The target was a hemerythrin HHE cation binding domain-containing protein from Nocardiopsaceae: MAKDAITLITRDHREMEKLFDRLENERDQRPALLDEVEAMFIAHSRAEEDEVYPVVVRTTGEVPQVRHSAEEHQEAEKLLGRLRECEPDSDTFDERLREFVDAVKHHVEEEESEILPALKRAVGAKRVTELGDAFSRRRAEELEKFDPASSSIPKQRLYEQARHLNVPNRSKMTKEELAEAVQEAKQH

The starting design was a 68-residue minibinder: DRREIREFLRMFAFYLKIVPPDEYEKLFEENYSYAKENMDLSPREERYVYRFMRYLVAIAEARYRREQ

In silico complex, binder last:
């Protein structure tokens, strides 16, 4: 089953849309769904920026369009961060969720109508498959940052390090917060 | 804020991937000027941003040479 970059990117877009529907409708699952959306969106965006977008530019010459697309990723990431900051069962969450979903849908529409067709016209099947491999590897690499089981240091071990270093509020920290706090404590 | 600086530097690194090397210095100057004018950087943060942007340009130049 050949997996070219355009097929893989489009598949992610459809999966994200399913997750958006669930976020809107499954209030009690919002924390877990938000974790899943963040992991997928970030991994997808980094893989496009690192492995696909440079090829789009080299083959089509469309620097402003690709730059704009990456800037839309950054804007959506900011909206996602603001969404993470508020209570999942709140009107503020509903408002920020709409803003985030609308930003991503707008980006997806532009990408699927302009960037991906231009890439398809510019490169041959072998190159699109090579891009699919590169996209998949980079995406998987980024996803590992969100998977506690595949991390080089499990959250439990970071928690124990934080405990030994007397890091305050460690029981309320995410794995990433623990890693940062432990790193800072060790430097002093 | 460390997050804002990281996001800025990541985007600058991305821009270096999509422009030709003869545009790197222009890109550096435009983005460094933007950062100084808009990000409320302390003198220490300005030096850090400057040094890291120079490092990113060096990486981009090395990558370009390998791909020749």
């Amino acid at each position: 089953m050949a997996k070219d970059a355009i097929t893989l990117i489009t598949r992610d877009h459809r999966e994200m849309e399913k997750l958006f529907d669930r976020l809107e409708n499954e209030r009690d699952q919002r924390p877990a769904l938000l974790d899943e959306v963040e992991a997928m969106f970030i991994a997808h965006s980094r893989a496009e920026e690192d492995e696909v977008y440079p090829v789009v530019v080299r083959t089509t010459g469309e620097v402003p369009q690709v730059r704009h697309s990456a800037e839309e990723h950054q804007e959506a990431e900011k909206l996602l961060g603001r969404l993470r900051e508020c209570e999942p069962d709140s009107d503020t969450f509903d408002e920020r969720l709409r803003e985030f979903v609308d930003a991503v849908k707008h980006h997806v529409e532009e990408e699927e109508s302009e960037i991906l067709p231009a890439l398809k016209r510019a490169v041959g099947a072998k190159r699109v498959t090579e891009l699919g491999d590169a996209f998949s590897r980079r995406r998987a690499e980024e996803l590992e940052k969100f998977d506690p089981a595949s991390s080089s240091i499990p959250k439990q071990r970071l928690y124990e390090q934080a405990r030994h270093l007397n890091v305050p509020n460690r029981s309320k920290m995410t794995k990433e917060e623990l890693a940062e706090a432990v790193q800072e404590a060790k430097q002093h | 804020d460390r997050r804002e600086i990281r996001e800025f530097l990541r985007m600058f690194a991305f821009y270096l991937k999509i422009v030709p090397p003869d545009e790197y210095e222009k890109l550096f100057e435009e983005n460094y000027s933007y950062a100084k004018e808009n990000m409320d950087l302390s003198p220490r943060e300005e030096r850090y941003v400057y040094r890291f942007m120079r490092y990113l340009v060096a990486i981009a130049e090395a990558r370009y040479r390998r791909e020749q």

The binder's first helix lay across a helical, heavily charged face of the target. Binder M11, F14, Y15 and I18 covered a patch that included target Y53, V57, R67 and A70. Beside it, binder R10 formed salt bridges with target E49 and E77, and binder K17 with target D50. All structures and binding changes described here were computed, and none was checked by measurement.

The first step was M11H, at a methionine that rested on target A70 and Q74. Against the starting design, the predicted advantage lay heavily with the original. The variant could not be placed reliably on the target. A rigid, polar ring may have been hard to accommodate in this particular background.

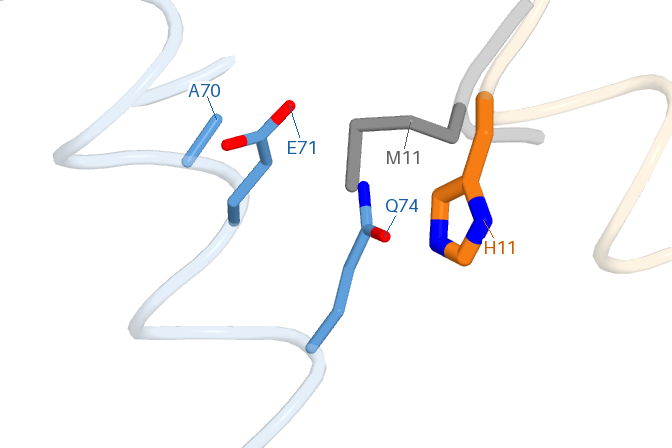
M11H near target A70, E71 and Q74, with the old side chain in gray, the new one in orange and target residues in blue. Throughout, dashed lines are the polar contacts of just the one model drawn; the text counts only contacts that most of the models share.

The next step paired M11I with F14V, whose phenylalanine lay against target E49, Y53 and A70. Carrying both, the binder was predicted to be weaker than the running best. It shifted position, with I11 retaining only target Q74 and V14 only target E49. These short, branched side chains probably covered too little of the patch, though their separate effects were unknown.

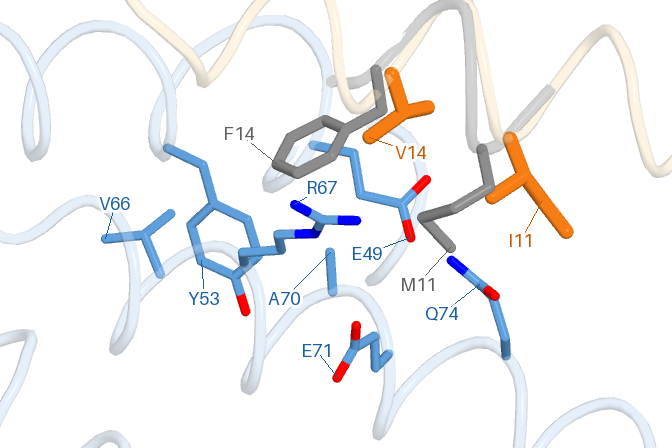
M11I and F14V near target E49, Y53, A70 and Q74.

I18R replaced an isoleucine nestled against target V57 and R67. With this substitution, the modelled interaction was severely undermined, and no dependable arrangement emerged. A positive charge probably fitted poorly between a nonpolar valine and another arginine.

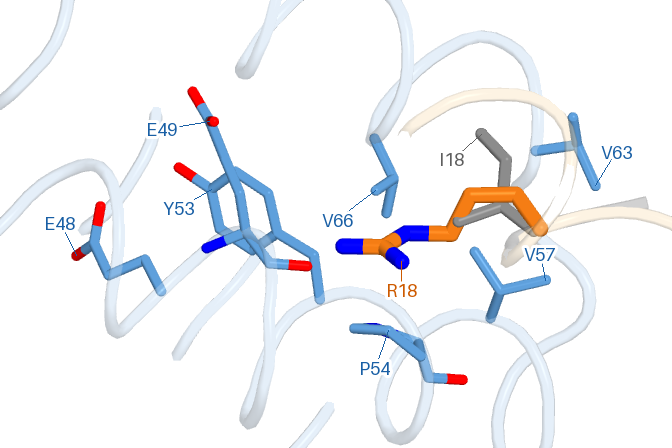
I18R, overlaid on the earlier design's pose, near target Y53, P54 and V57.

E7L changed a glutamate whose backbone hydrogen-bonded to target Q74. The predicted comparison favored the variant, which became the running best. L7 kept that bond and leaned on target K78, while binder M11, Y48 and F52 gained contacts with target E71, E177 and M173, respectively. Leucine likely suited the nonpolar stem of the lysine, and it also removed a negative charge near target E77.

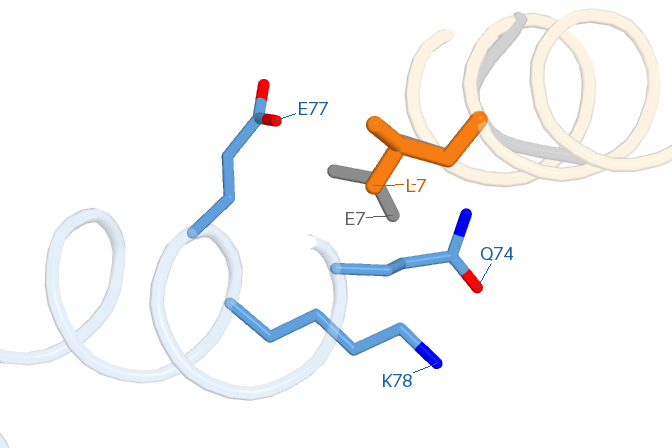
E7L near target Q74, E77 and K78, with the old binder overlaid on the new pose.

N31Q lengthened a second-helix residue that had no lasting contact with the target. Carrying it, the binder was expected to bind about as well as the running best, so it was not kept. Q31 only grazed target R67, apparently too lightly to matter.

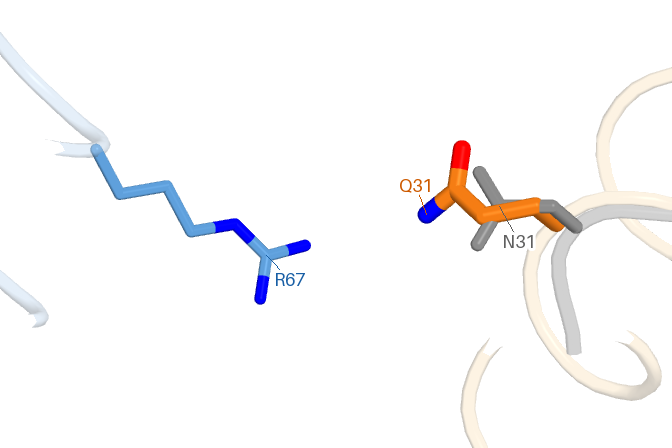
N31Q near target R67.

Y15L replaced a tyrosine that lay along target R67 and hydrogen-bonded to target E71. The computed interaction was essentially undisturbed, and the running best stayed. L15 gave up the hydrogen bond but still met R67, suggesting that nonpolar contact with the arginine was sufficient here.

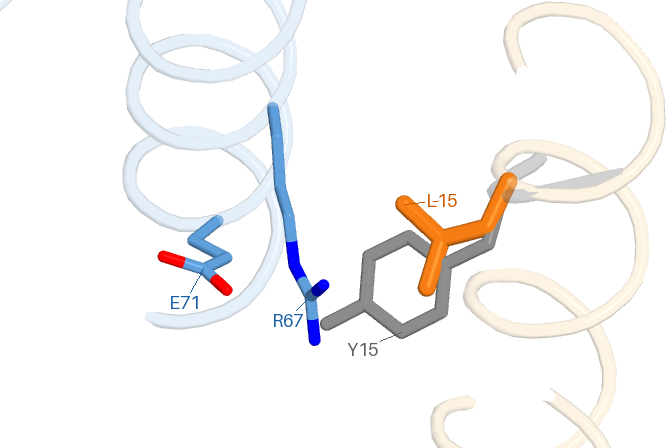
Y15L near target R67 and E71.

L7I came together with K36R. The leucine touched target Q74 and K78, whereas the lysine had no steady partner. The predicted advantage went to the running best. I7 contacted target Q74, E77 and K78 without the backbone hydrogen bond, and R36 remained unengaged. These contacts did not clearly explain the decline, and neither substitution could be singled out.

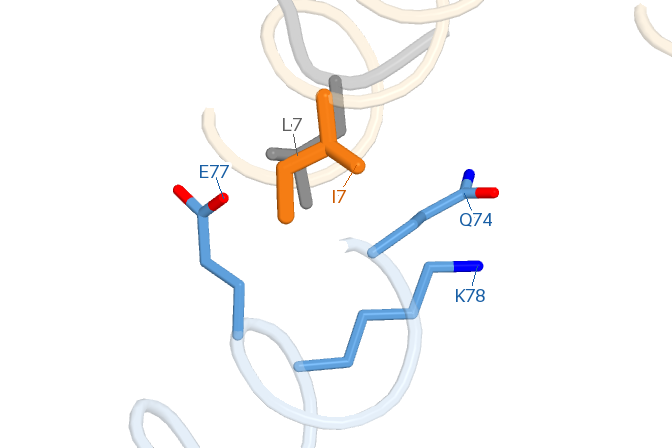
L7I near target Q74, E77 and K78.

The following step combined R2Y, R3N, M11V and F14K. Binder R2 formed a salt bridge with target E177, R3 brushed target G81, and M11 and F14 covered the patch around target A70. Carrying all four, the binder was predicted to be far weaker, with no trustworthy placement. Putting a charge where the phenylalanine ring had been was one plausible cause among several.

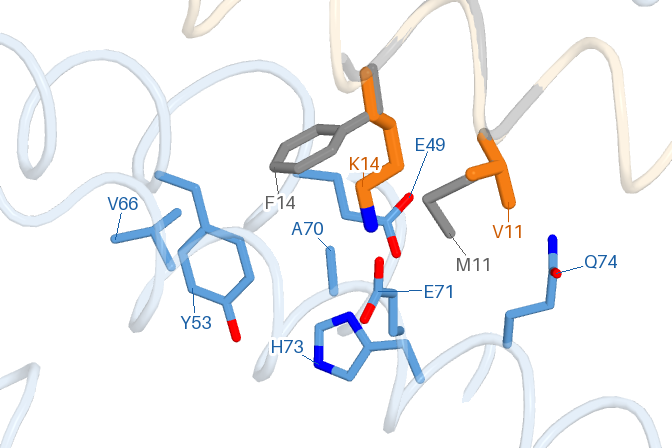
M11V and F14K, overlaid on the earlier design's pose, near target E49, Y53, A70 and Q74.

Y15L, at the tyrosine beside target R67 and E71, was then tried with A62R, at a third-helix alanine with no stable target contact. Together they reinforced the modelled interaction, and this variant became the running best. L15 still lay on R67, binder A13 reached target E184, and binder Y55 hydrogen-bonded to the backbone of target A181. Since Y15L alone had tied, A62R apparently made the difference in this pairing. R62 had no steady partner either, so its effect was presumably indirect, perhaps through attraction to acidic target surface.

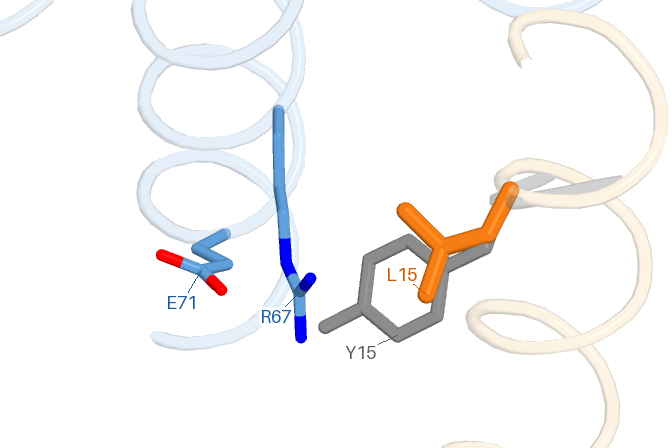
Y15L near target R67 and E71.

R2Y, R10Y, F14H and R63Y were made at once. Binder R2 paired with target E177, R10 with target E49 and E77, F14 sat against target Y53 and its neighbors, and R63 hydrogen-bonded to target H188. The prediction strongly favored the running best, and the variant had no convincing binding mode. Losing three arginines and the phenylalanine probably weakened both charge pairing and packing, in unknown proportions.

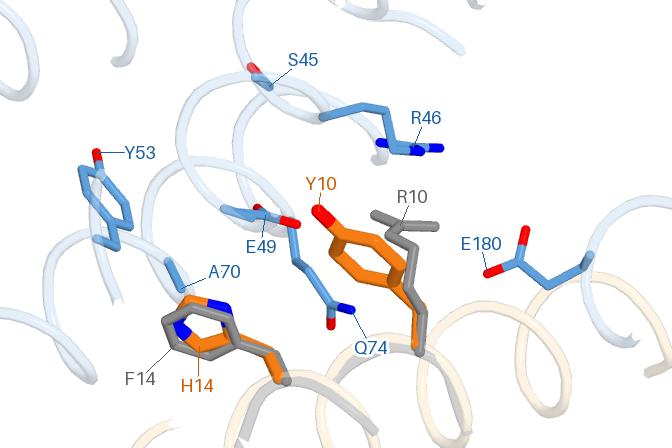
R10Y and F14H, overlaid on the earlier design's pose, near target R46, E49, Y53 and A70.

V57I enlarged a valine in the binder's third helix that made no regular target contact. Carrying it, the binder was predicted to be about level with the running best, which was retained. I57 also stayed clear of the target, leaving its extra carbon little to contribute.

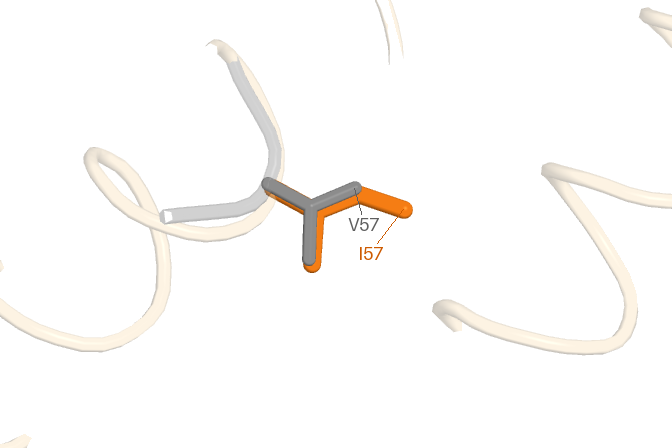
Binder substitution V57I, with no target residue close enough to draw.

F14Y was combined with K17T. The phenylalanine met target E49, Y53 and A70, while the lysine formed salt bridges with target D50 and E184 and also reached target Q187 and H188. The pair badly undermined the computed interaction, leaving its geometry uncertain. Threonine was too short and lacked the charge to replace the lysine's links, and the added hydroxyl at position 14 may also have been hard to bury.

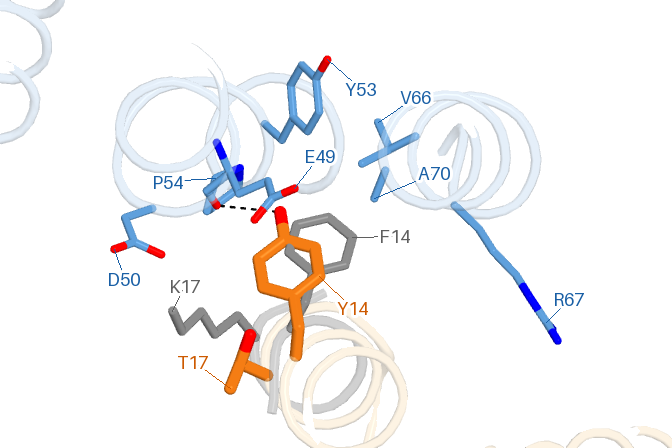
F14Y and K17T near target E49, D50, Y53 and A70.

F14H was next tested alone, changing the ring that rested on target E49, Y53 and A70. The running best held a large predicted advantage, and the variant could not be positioned with confidence. With nothing else changed, this result pointed directly to position 14, which seemed to need a large, nonpolar ring rather than a smaller, polar one.

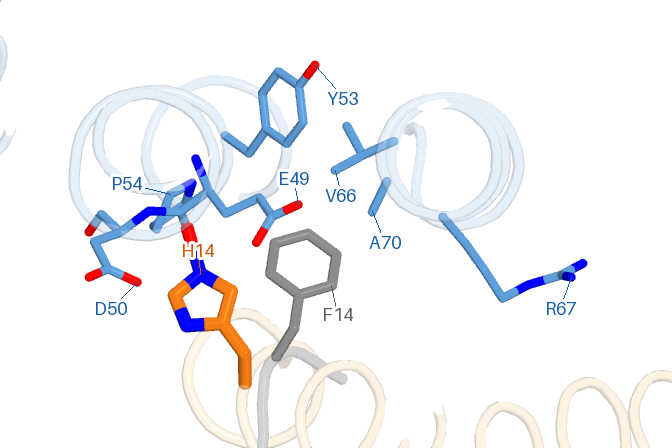
F14H near target E49, Y53 and A70.

M11N and L56D altered a methionine touching target A70, E71 and Q74 and a leucine touching target E184. Carrying them, the binder was expected to be much weaker, and no reliable complex was obtained. Aspartate would have faced a like charge at E184, and asparagine may have been too short to fill position 11. Either could have been responsible.

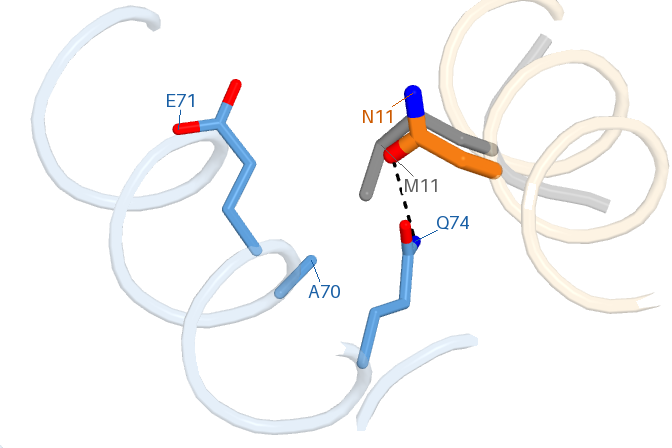
M11N near target A70, E71 and Q74.

F8A removed a ring that had no consistent target contact. The modelled interaction was left much as it was, and the substitution was not adopted. A8 just skimmed target Q74, and small gains and losses elsewhere seemed to cancel. The ring appeared dispensable for the interface.

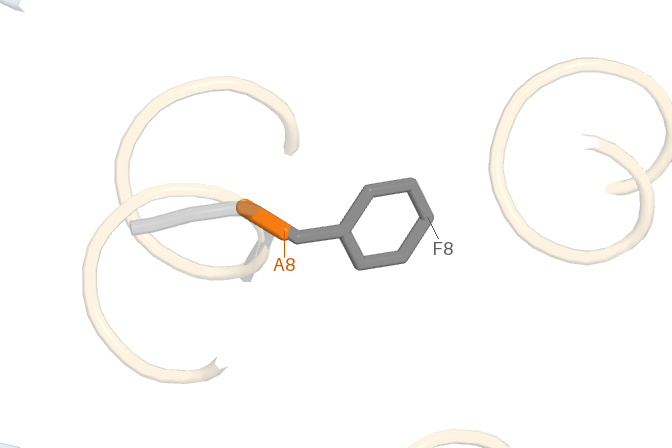
F8A, with no target residue close enough to draw.

Another step brought together L7I, F8A, M11H and A58P. Binder L7 lay against target Q74, E77 and K78, and M11 against target A70, E71 and Q74, while F8 and A58 had no steady partners. The predicted advantage went to the variant, the new running best. I7 and H11 touched the same residues as their predecessors, though I7 lacked the backbone hydrogen bond. A8 grazed Q74 and P58 stayed off the target. Elsewhere, binder R3 settled against target G81, and the backbone of binder A13 hydrogen-bonded to target H188.

No single substitution could be credited. M11H had fared very poorly alone, and L7I poorly alongside K36R, so their effects seemed to depend on the surrounding sequence. Removing the nearby ring at position 8 may have let the helix settle differently, but the contacts did not establish this.

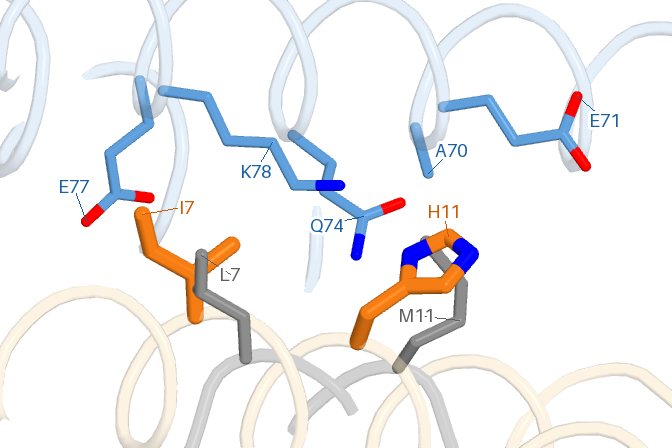
L7I and M11H near target A70, E71, Q74, E77 and K78.

L9I was paired with Y48W. The leucine grazed target E180, and the tyrosine hydrogen-bonded to E180 while resting on target M173 and E177. Carrying both, the binder was predicted to be comparable to the running best, so neither was kept. I9 brushed target E184, and W48 preserved the packing without the hydrogen bond. Aromatic coverage may have mattered more there than the hydroxyl.

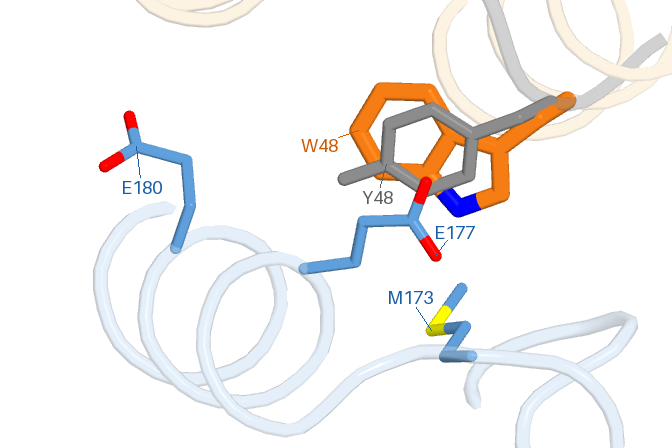
Y48W near target M173, E177 and E180.

I7P replaced the isoleucine lying against target Q74, E77 and K78. It undermined the computed interaction, and the running best stood. P7 had a backbone hydrogen bond to Q74 but lost the side-chain packing, while binder R10 traded target E49 for E77 and E180. Proline probably reached too little of the surface and may have distorted the helix carrying the main contacts.

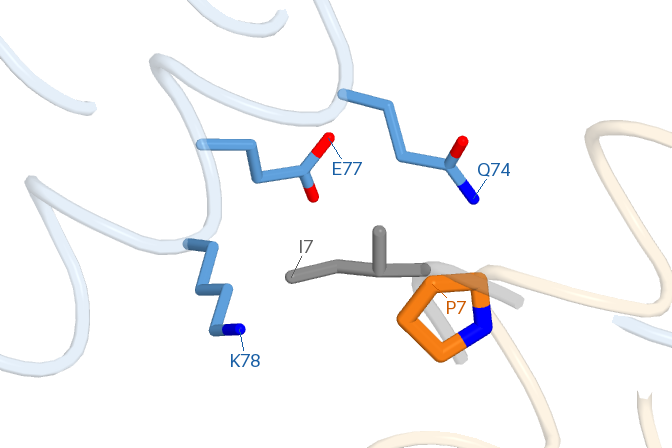
I7P near target Q74, E77 and K78.

The best design overall carried E7I, F8A, M11H, Y15L, A58P and A62R. It was predicted to bind far better than the start, with a confidently modelled interface: DRREIRIALRHFAFLLKIVPPDEYEKLFEENYSYAKENMDLSPREERYVYRFMRYLVPIAERRYRREQ

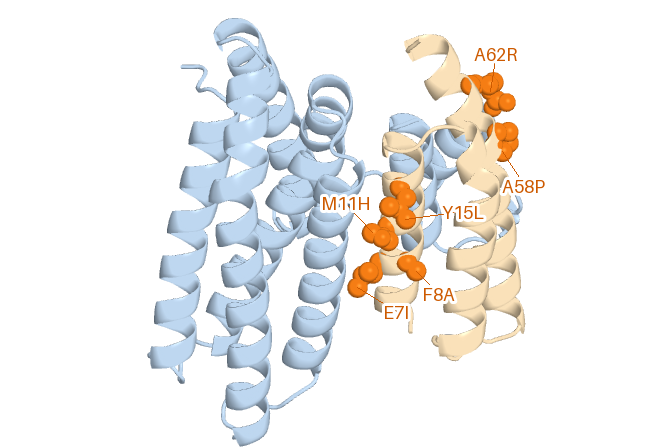
The final complex, with the target in pale blue, the binder in pale orange and side chains that differ from the start as orange spheres.

For this target, the predictions favored a first helix with a nonpolar center and positively charged flanks. Binder F14 belonged against target E49, Y53 and A70, and every variant that replaced it fared worse. Position 18 suited a hydrophobic side chain beside target V57 and R67. Position 7 suited leucine or, in the final background, isoleucine along target K78, while position 15 accepted tyrosine or leucine. Position 11 took methionine, with histidine succeeding only in combination.

Around that center, the favored designs retained binder R10 and K17 opposite target E49 and D50, although neither was tested alone. Their third helix laid Y48, F52, Y55 and L56 across the target's C-terminal region, including M173, A181, E184 and A185. The predictions argued against a smaller or more polar residue at binder position 14, arginine at 18 and proline at 7. Less certainly, they also disfavored stripping positive charges from the interface or placing an acid opposite target E184.